# Mutating a Nanobody Against a Nocardioides FHA Domain Protein

The target is an FHA domain-containing protein from Nocardioides, and the sequence used here may represent just one domain of it. The site consists of strands and neighboring loops that present both charged and hydrophobic side chains.

Target sequence: MSALVVEVDGRVLRLEGKQVYRIGRAIEADVVLTAGSVSRQHAELQASDYGWVLVDNGSQFGTYVDDERVTEYPIERRVTVRCGPPAPGATLAIIPAEEYDVAAATPVAPAAPPATASSPAAPSYVV

Starting nanobody: QVQLVESGGGLVQAGGSLRLSCAASGRTSDIRYMAWFRQAPGKEREFVAAVSFLGNTNYADSVKGRFTISRDNAKNTVFLQMNSLKPEDTAVYYCAAAERYVDAYSESSYDYWGQGTQVTVSS

Computed backbone of the complex, before any changes:
């Protein structure tokens, strides 16, 4: 099972080597959230035959994607998740590491020189 | 459009077992959850169990350990095995289906509903 990347509070966490990652206020969680409305064992990321799945563990105030409460949600691409009520809940992004690593490997275009008619450049895609 | 048909209801003595089935037909490729709800006379309809197409299950506390929900993907059929039945389980049981990953416990999450099947548990 591939790794996951979590963006939270301006930090980037890389989760690898486990089949289950715990999300919550408990200090032993793999992703520790500090907002008081977050349950100690709020949610988990679970490996499945279909990839990673976010699963709410019966949290008191819920887990949300696009402001809609979910009981589970497949992580097929970058998803923004809110744990707890809108303000003051905790928001994080969960990204498959393959997607994150492809985006990080994409060359940053240099500052544009004055336009000369460049050949149309097909974007390079690195595997 | 999805059509849901329940079967397997009936009369059973307390302590007995029944197995409900719900067959989905029509445009079923977008279904993400199937669930059972029940409504006793004079009460609001309540959640019983749900199974997602990712394989996760959820149960109401009142049935946990006694009821098992399962799914047969090849036939788009969901089952509810009800063991150790009590008179309090007497209700019309409804099958429901949702097309999005949503709150599995909420009645408002489900887009399609069957007509219901009666389960009566005699003491």

All structures and binding effects described here are computed, and none comes from an experiment. Residues are numbered sequentially along each chain, without an antibody numbering scheme.

In the starting model, the nanobody's CDR3 loop follows the target segment from Glu68 to Pro74, making backbone hydrogen bonds through binder residues Val102, Asp103 and Ala104. Target Glu72 is surrounded by the binder's Tyr33, Ser52, Asn56 and Tyr101, while binder Leu54 rests against target Tyr50, Val53 and Pro74. Each mutant is made from the best design so far and compared with it.

## 1. R100H/Y105S

The CDR3 mutant R100H/Y105S ranks far lower than the starting design and is discarded. Binder Arg100 originally forms a salt bridge with target Glu68, while binder Tyr105 only grazes target Thr71. Histidine is shorter than arginine and mostly uncharged, so it may fail to replace the bridge. However, the mutant cannot be placed reliably on the target, and either mutation could be responsible.

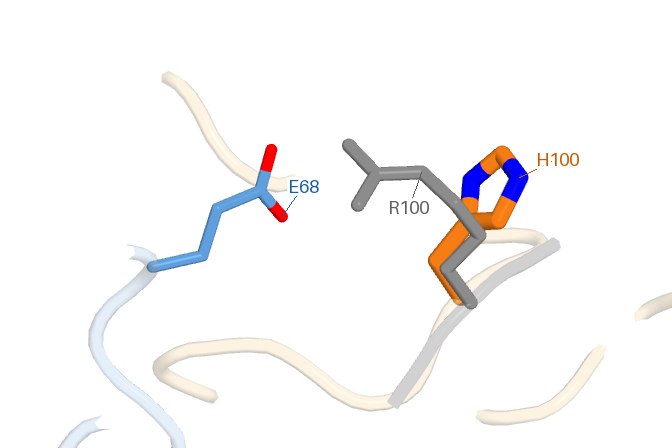
R100H is shown beside target Glu68, with the old side chain in gray, the new one in orange and the target in blue. These views use one predicted model apiece and draw its polar contacts as dashes; only those that persist from model to model count as bonds in the text.

## 2. L54F

Predicted affinity rises with L54F in CDR2, and the mutation is carried forward. Like leucine, phenylalanine lies against target Tyr50, Val53 and Pro74, but its broad ring probably covers this hydrophobic patch more fully. Binder Phe53 now also meets target Tyr50. At target Glu72, binder Tyr33 gains a hydrogen bond to the backbone, while binder Asn56 loses its packing contact.

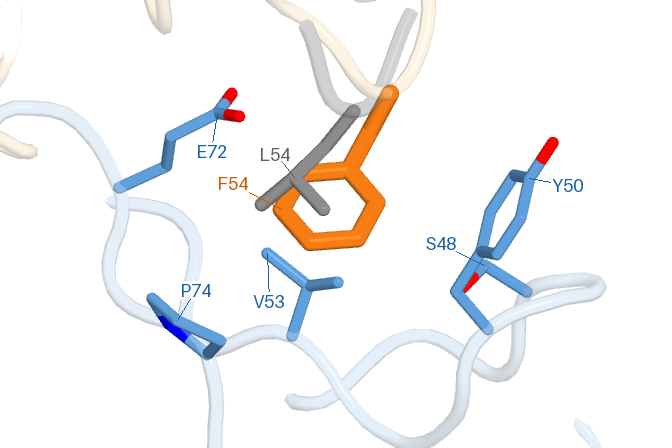
L54F is shown with target Ser48, Tyr50, Val53, Glu72 and Pro74.

## 3. S109N

S109N in CDR3 is disfavored by the calculation, leaving the L54F mutant as the best design so far. Neither serine nor asparagine makes lasting contact with the target, so the contacts do not explain the decline.

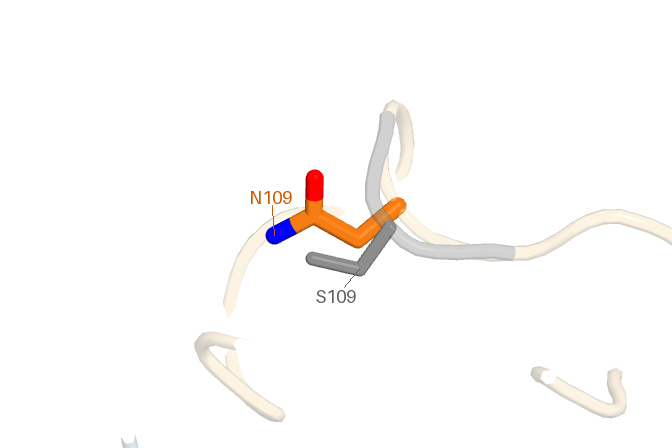
S109N is shown, with no target residue near enough to draw.

## 4. F54L/E99R

F54L/E99R underperforms in silico and is set aside. The restored leucine touches target Tyr50 and Val53 but here misses Pro74. Binder position 99, in CDR3, has no persistent target partner as glutamate or arginine. The result agrees with the earlier preference for Phe54, although the charge reversal may also contribute.

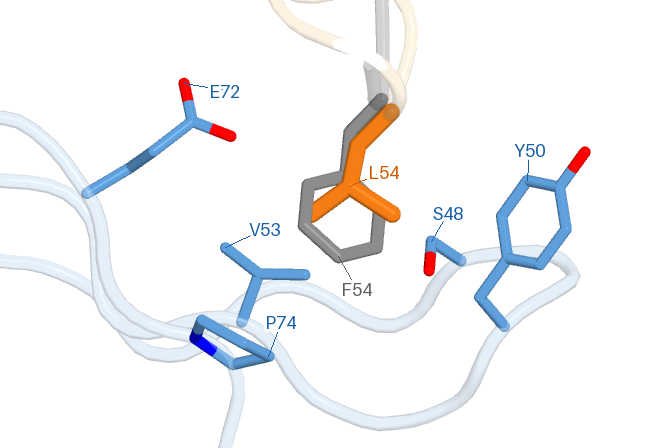
F54L appears among target Ser48, Tyr50, Val53, Glu72 and Pro74.

## 5. Y101M

Y101M in CDR3 is expected to reduce affinity greatly, so tyrosine stays. Its ring spans target Glu72, Tyr73 and Pro74, whereas methionine misses Tyr73. Binder Tyr33 also stops packing against target Glu72, although binder Asn56 resumes doing so. A narrow, flexible chain seems a poor substitute for a flat aromatic surface along this strand.

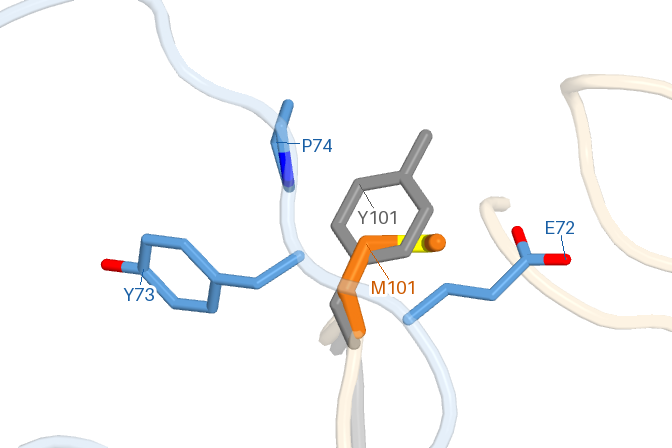
Y101M is shown against target Glu72, Tyr73 and Pro74.

## 6. D103N

With D103N in CDR3, predicted affinity falls sharply, and the mutation is rejected. The main-chain hydrogen bond to target Arg69 survives, but packing against that residue disappears. Asparagine is nearly the same size as aspartate and lacks its negative charge, which may help hold the positive arginine close.

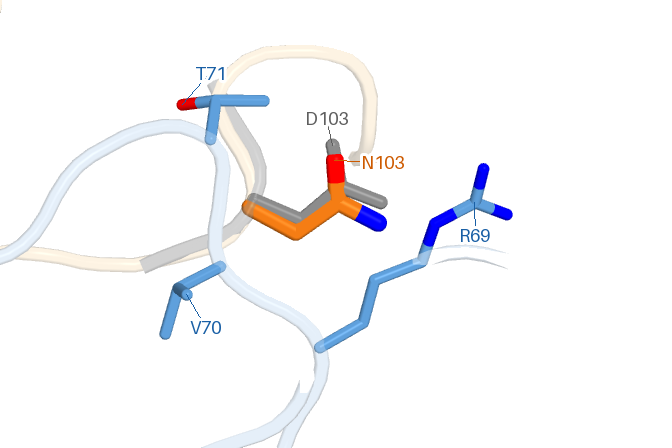
D103N appears beside target Arg69, Val70 and Thr71.

## 7. N56R

The CDR2 mutant N56R ranks lower and is not kept. Asparagine donates a hydrogen bond to target Glu72. Arginine forms a salt bridge with that glutamate, lies against it and target Val55, and hydrogen-bonds to target Gln46. These richer contacts do not account for the loss, though the cost of ordering and desolvating a long charged chain might.

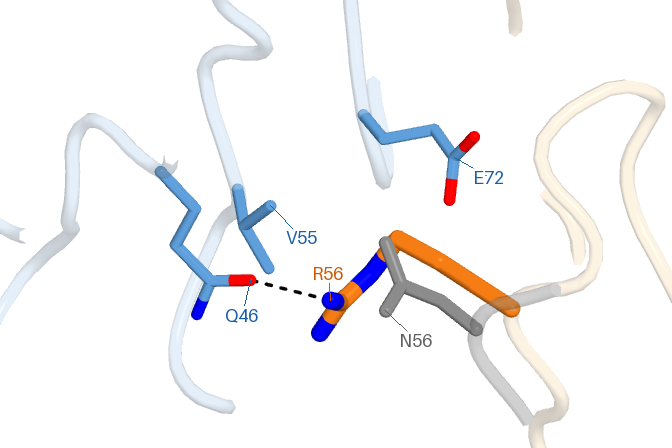
N56R is drawn with target Gln46, Val55 and Glu72.

## 8. F54H/Y105K

The calculation strongly disfavors F54H/Y105K, and both mutations are dropped. Histidine retains contact with target Tyr50 and Val53 but loses Pro74, and lysine gives up the tyrosine's faint contact with target Thr71. A smaller, more polar ring plausibly suits the hydrophobic patch less well, but its effect cannot be separated from that of Y105K.

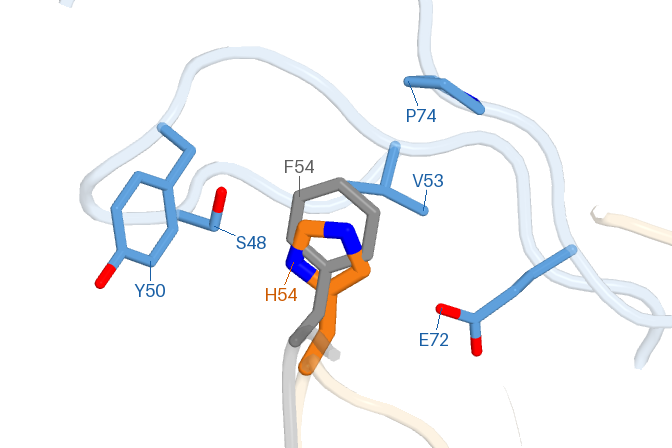
F54H is shown with target Ser48, Tyr50, Val53, Glu72 and Pro74.

## 9. Y101L

Y101L underperforms by a wide margin in silico and is discarded. Tyrosine covers target Glu72, Tyr73 and Pro74, whereas the leucine mutant yields no dependable model of the complex. Together with Y101M, this suggests that hydrophobicity alone is insufficient here.

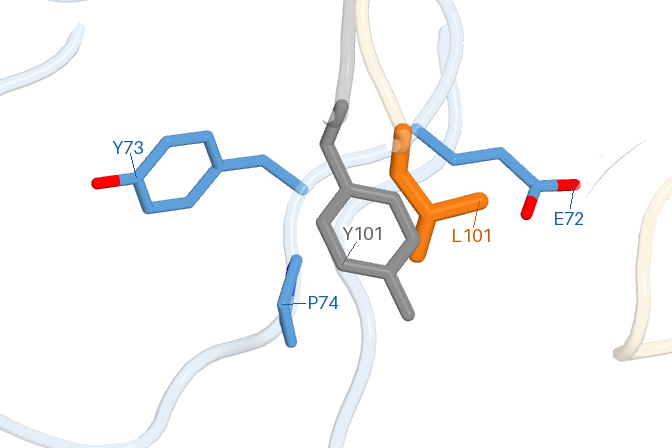
Y101L appears beside target Glu72, Tyr73 and Pro74.

## 10. Y101T

Predicted affinity falls steeply with Y101T, so tyrosine is again retained. The mutant's binding geometry is too uncertain to assign contacts. Threonine has a hydroxyl group, as tyrosine does, but its short, branched side chain probably cannot cover the target strand from Glu72 to Pro74.

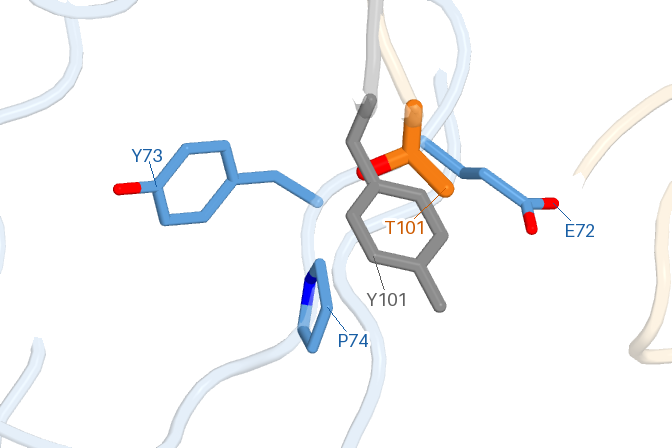
Y101T is drawn with target Glu72, Tyr73 and Pro74.

## 11. Y33K/Y101L

Y33K/Y101L ranks far below the best design so far and is rejected. Before mutation, Tyr33 in CDR1 leans on target Glu72 and hydrogen-bonds to its backbone, and binder Tyr101 touches the same residue. With both rings removed, no trustworthy placement emerges. Since Y101L is strongly disfavored alone, this mutant says little about Y33K.

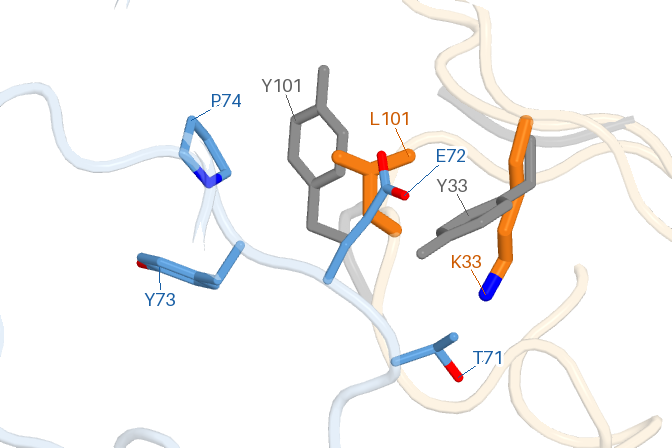
Y33K/Y101L is laid onto the earlier design's pose, with target Thr71, Glu72, Tyr73 and Pro74.

## 12. F53V

F53V in CDR2 leaves predicted affinity about the same and is not adopted. Valine loses the phenylalanine's contact with target Tyr50. Packing around target Glu72 also shifts, with binder Asn56 joining in as Tyr33 and Tyr101 drop out. The ring at binder position 53 thus appears dispensable, even though it touches the target.

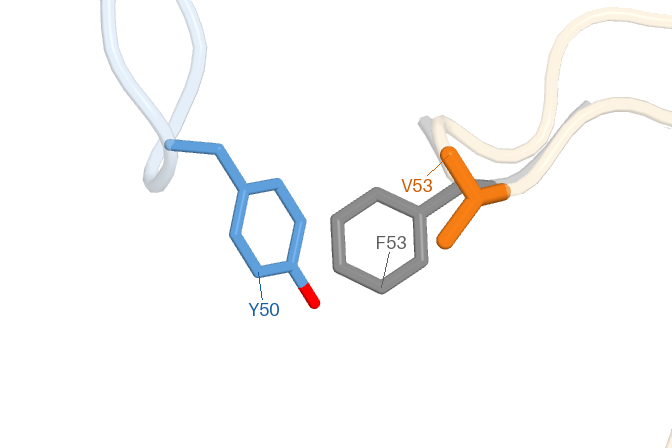
F53V is shown next to target Tyr50.

## 13. Y101W/S109N

Y101W/S109N is expected to enhance affinity, and both mutations join L54F in the best design so far. Tryptophan keeps the contacts with target Glu72, Tyr73 and Pro74, while binder Asn109 has no regular target partner. Binder Asn56 regains packing against target Glu72, and binder Asp103 adds a hydrogen bond to target Thr71.

Because S109N alone ranks lower, tryptophan is the likely source of the gain. Its indole preserves and enlarges the aromatic face that methionine, leucine and threonine lack.

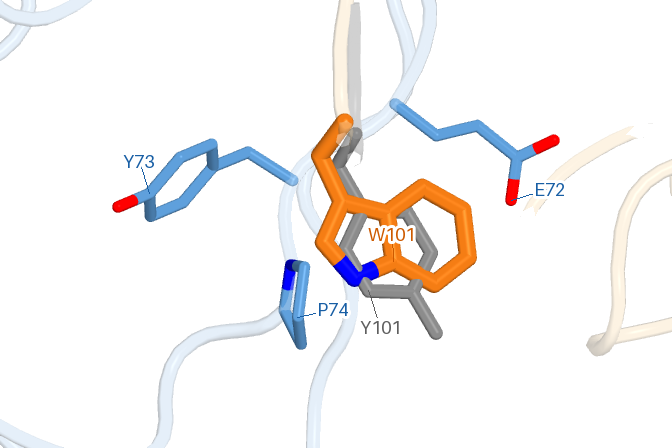
Y101W appears against target Glu72, Tyr73 and Pro74.

## 14. A104W

A104W in CDR3 is heavily disfavored by the calculation, so alanine remains. Alanine sits against target Thr71 and hydrogen-bonds to it through the binder backbone. The mutant gives no reliable bound arrangement, possibly because this close approach leaves no room for an indole.

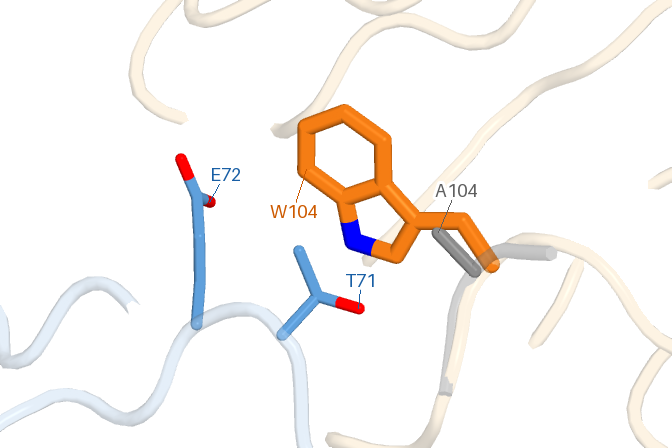
A104W is shown with target Thr71 and Glu72.

## 15. Y33K/F54Y

A large fall in predicted affinity accompanies Y33K/F54Y, which is discarded. Binder Tyr54 still touches target Tyr50, Val53 and Pro74, but binder Lys33 trades the old contacts with target Glu72 for a hydrogen bond to target Thr71. That threonine loses its hydrogen bonds to binder Val102 and Asp103 and gains packing from binder Tyr105. Lysine may be disturbing the CDR3 network, although the added hydroxyl at position 54 could also carry a cost.

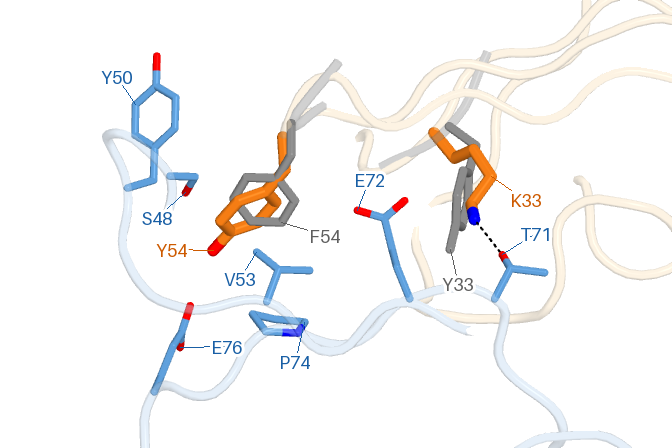
Y33K/F54Y is drawn with target Ser48, Tyr50, Val53, Thr71, Glu72, Pro74 and Glu76.

## 16. N56I/R100K

N56I/R100K ranks lower, and neither mutation is retained. In the best design so far, binder Asn56 hydrogen-bonds to target Gln46 and Glu72, whereas isoleucine offers only packing against target Val55 and Glu72. Lysine preserves the charge of binder Arg100 but loses the salt bridge to target Glu68, perhaps through its shorter reach. Either loss of polar contact could explain the result.

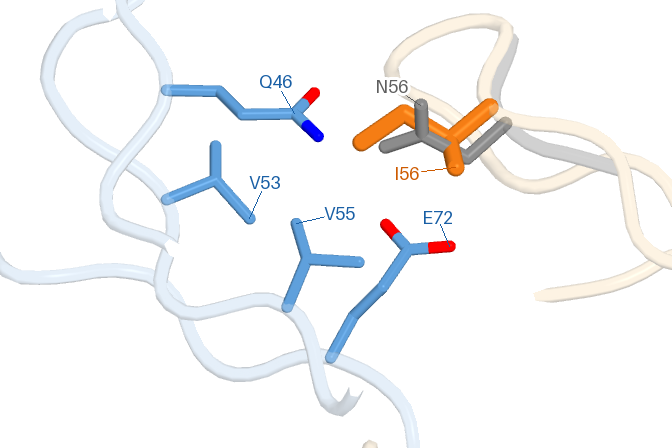
N56I appears among target Gln46, Val53, Val55 and Glu72.

## 17. D103L

D103L is expected to reduce affinity, so aspartate stays. Leucine maintains both the main-chain hydrogen bond and the packing with target Arg69. The hydrogen bond to target Thr71 disappears, however, as does the one between binder Asn56 and target Gln46. Both neutral replacements tried here fare worse, suggesting that the carboxylate matters.

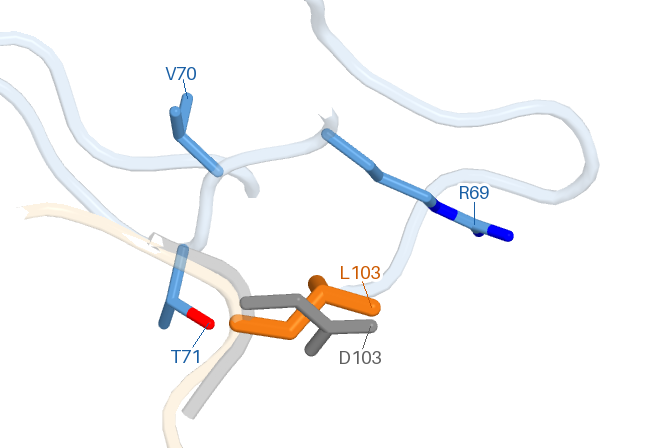
D103L is shown beside target Arg69, Val70 and Thr71.

## 18. A98L

A98L, at the base of CDR3, outperforms the best design so far in silico and is kept. Neither alanine nor leucine consistently touches the target, and the main-chain hydrogen bond between binder Val102 and target Thr71 is lost. The contacts therefore leave the gain unexplained, although leucine might support the loop from within.

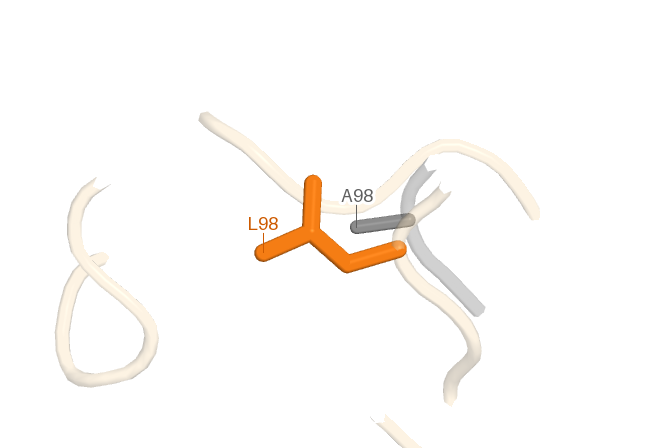
A98L is shown, with no target residue within drawing range.

## What the target wants from a binder

The best design overall carries L54F/A98L/Y101W/S109N. It ranks far higher than the starting nanobody, and its interface is predicted with confidence.

Final nanobody: QVQLVESGGGLVQAGGSLRLSCAASGRTSDIRYMAWFRQAPGKEREFVAAVSFFGNTNYADSVKGRFTISRDNAKNTVFLQMNSLKPEDTAVYYCAALERWVDAYSESNYDYWGQGTQVTVSS

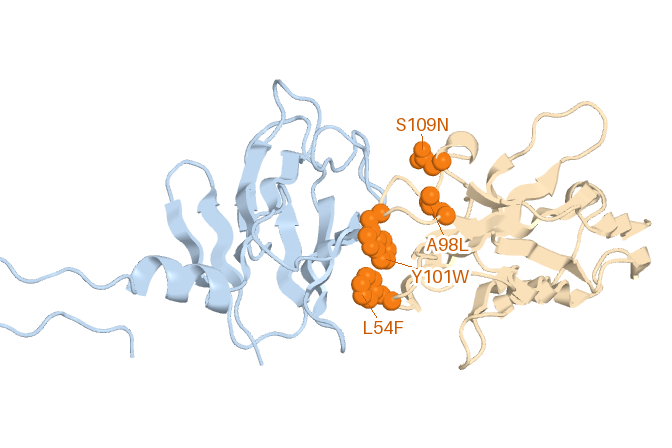
The final complex shows the target in pale blue, the binder in pale orange and the side chains that differ from the start as orange spheres.

The predictions favor aromatic side chains at binder positions 54 and 101. Phenylalanine at 54 covers target Tyr50, Val53 and Pro74, while tryptophan, or apparently less effectively tyrosine, at 101 lies along target Glu72 to Pro74. The neighboring binder Phe53 seems to matter much less.

Around these rings, the favored designs keep a polar network. Binder Tyr33, Ser52 and Asn56 hydrogen-bond to target Glu72, although Ser52 is never varied and Tyr33 never alone. Along target Arg69 to Thr71, the calculation prefers aspartate at binder position 103 and a small alanine at 104. The need for binder Arg100 is less certain: it is changed only in double mutants, and in the final model its salt bridge is absent and binder Val102 touches target Glu68. Away from the interface, binder Leu98 is favored, whereas Asn109 may simply be a passenger.

The predictions argue against nonaromatic residues at binder position 101, loss of the charge at 103, a bulky ring at 104 and arginine at 56. They also caution against judging a mutant by its contacts alone, since N56R adds contacts and ranks lower, while A98L gives up a hydrogen bond and ranks higher.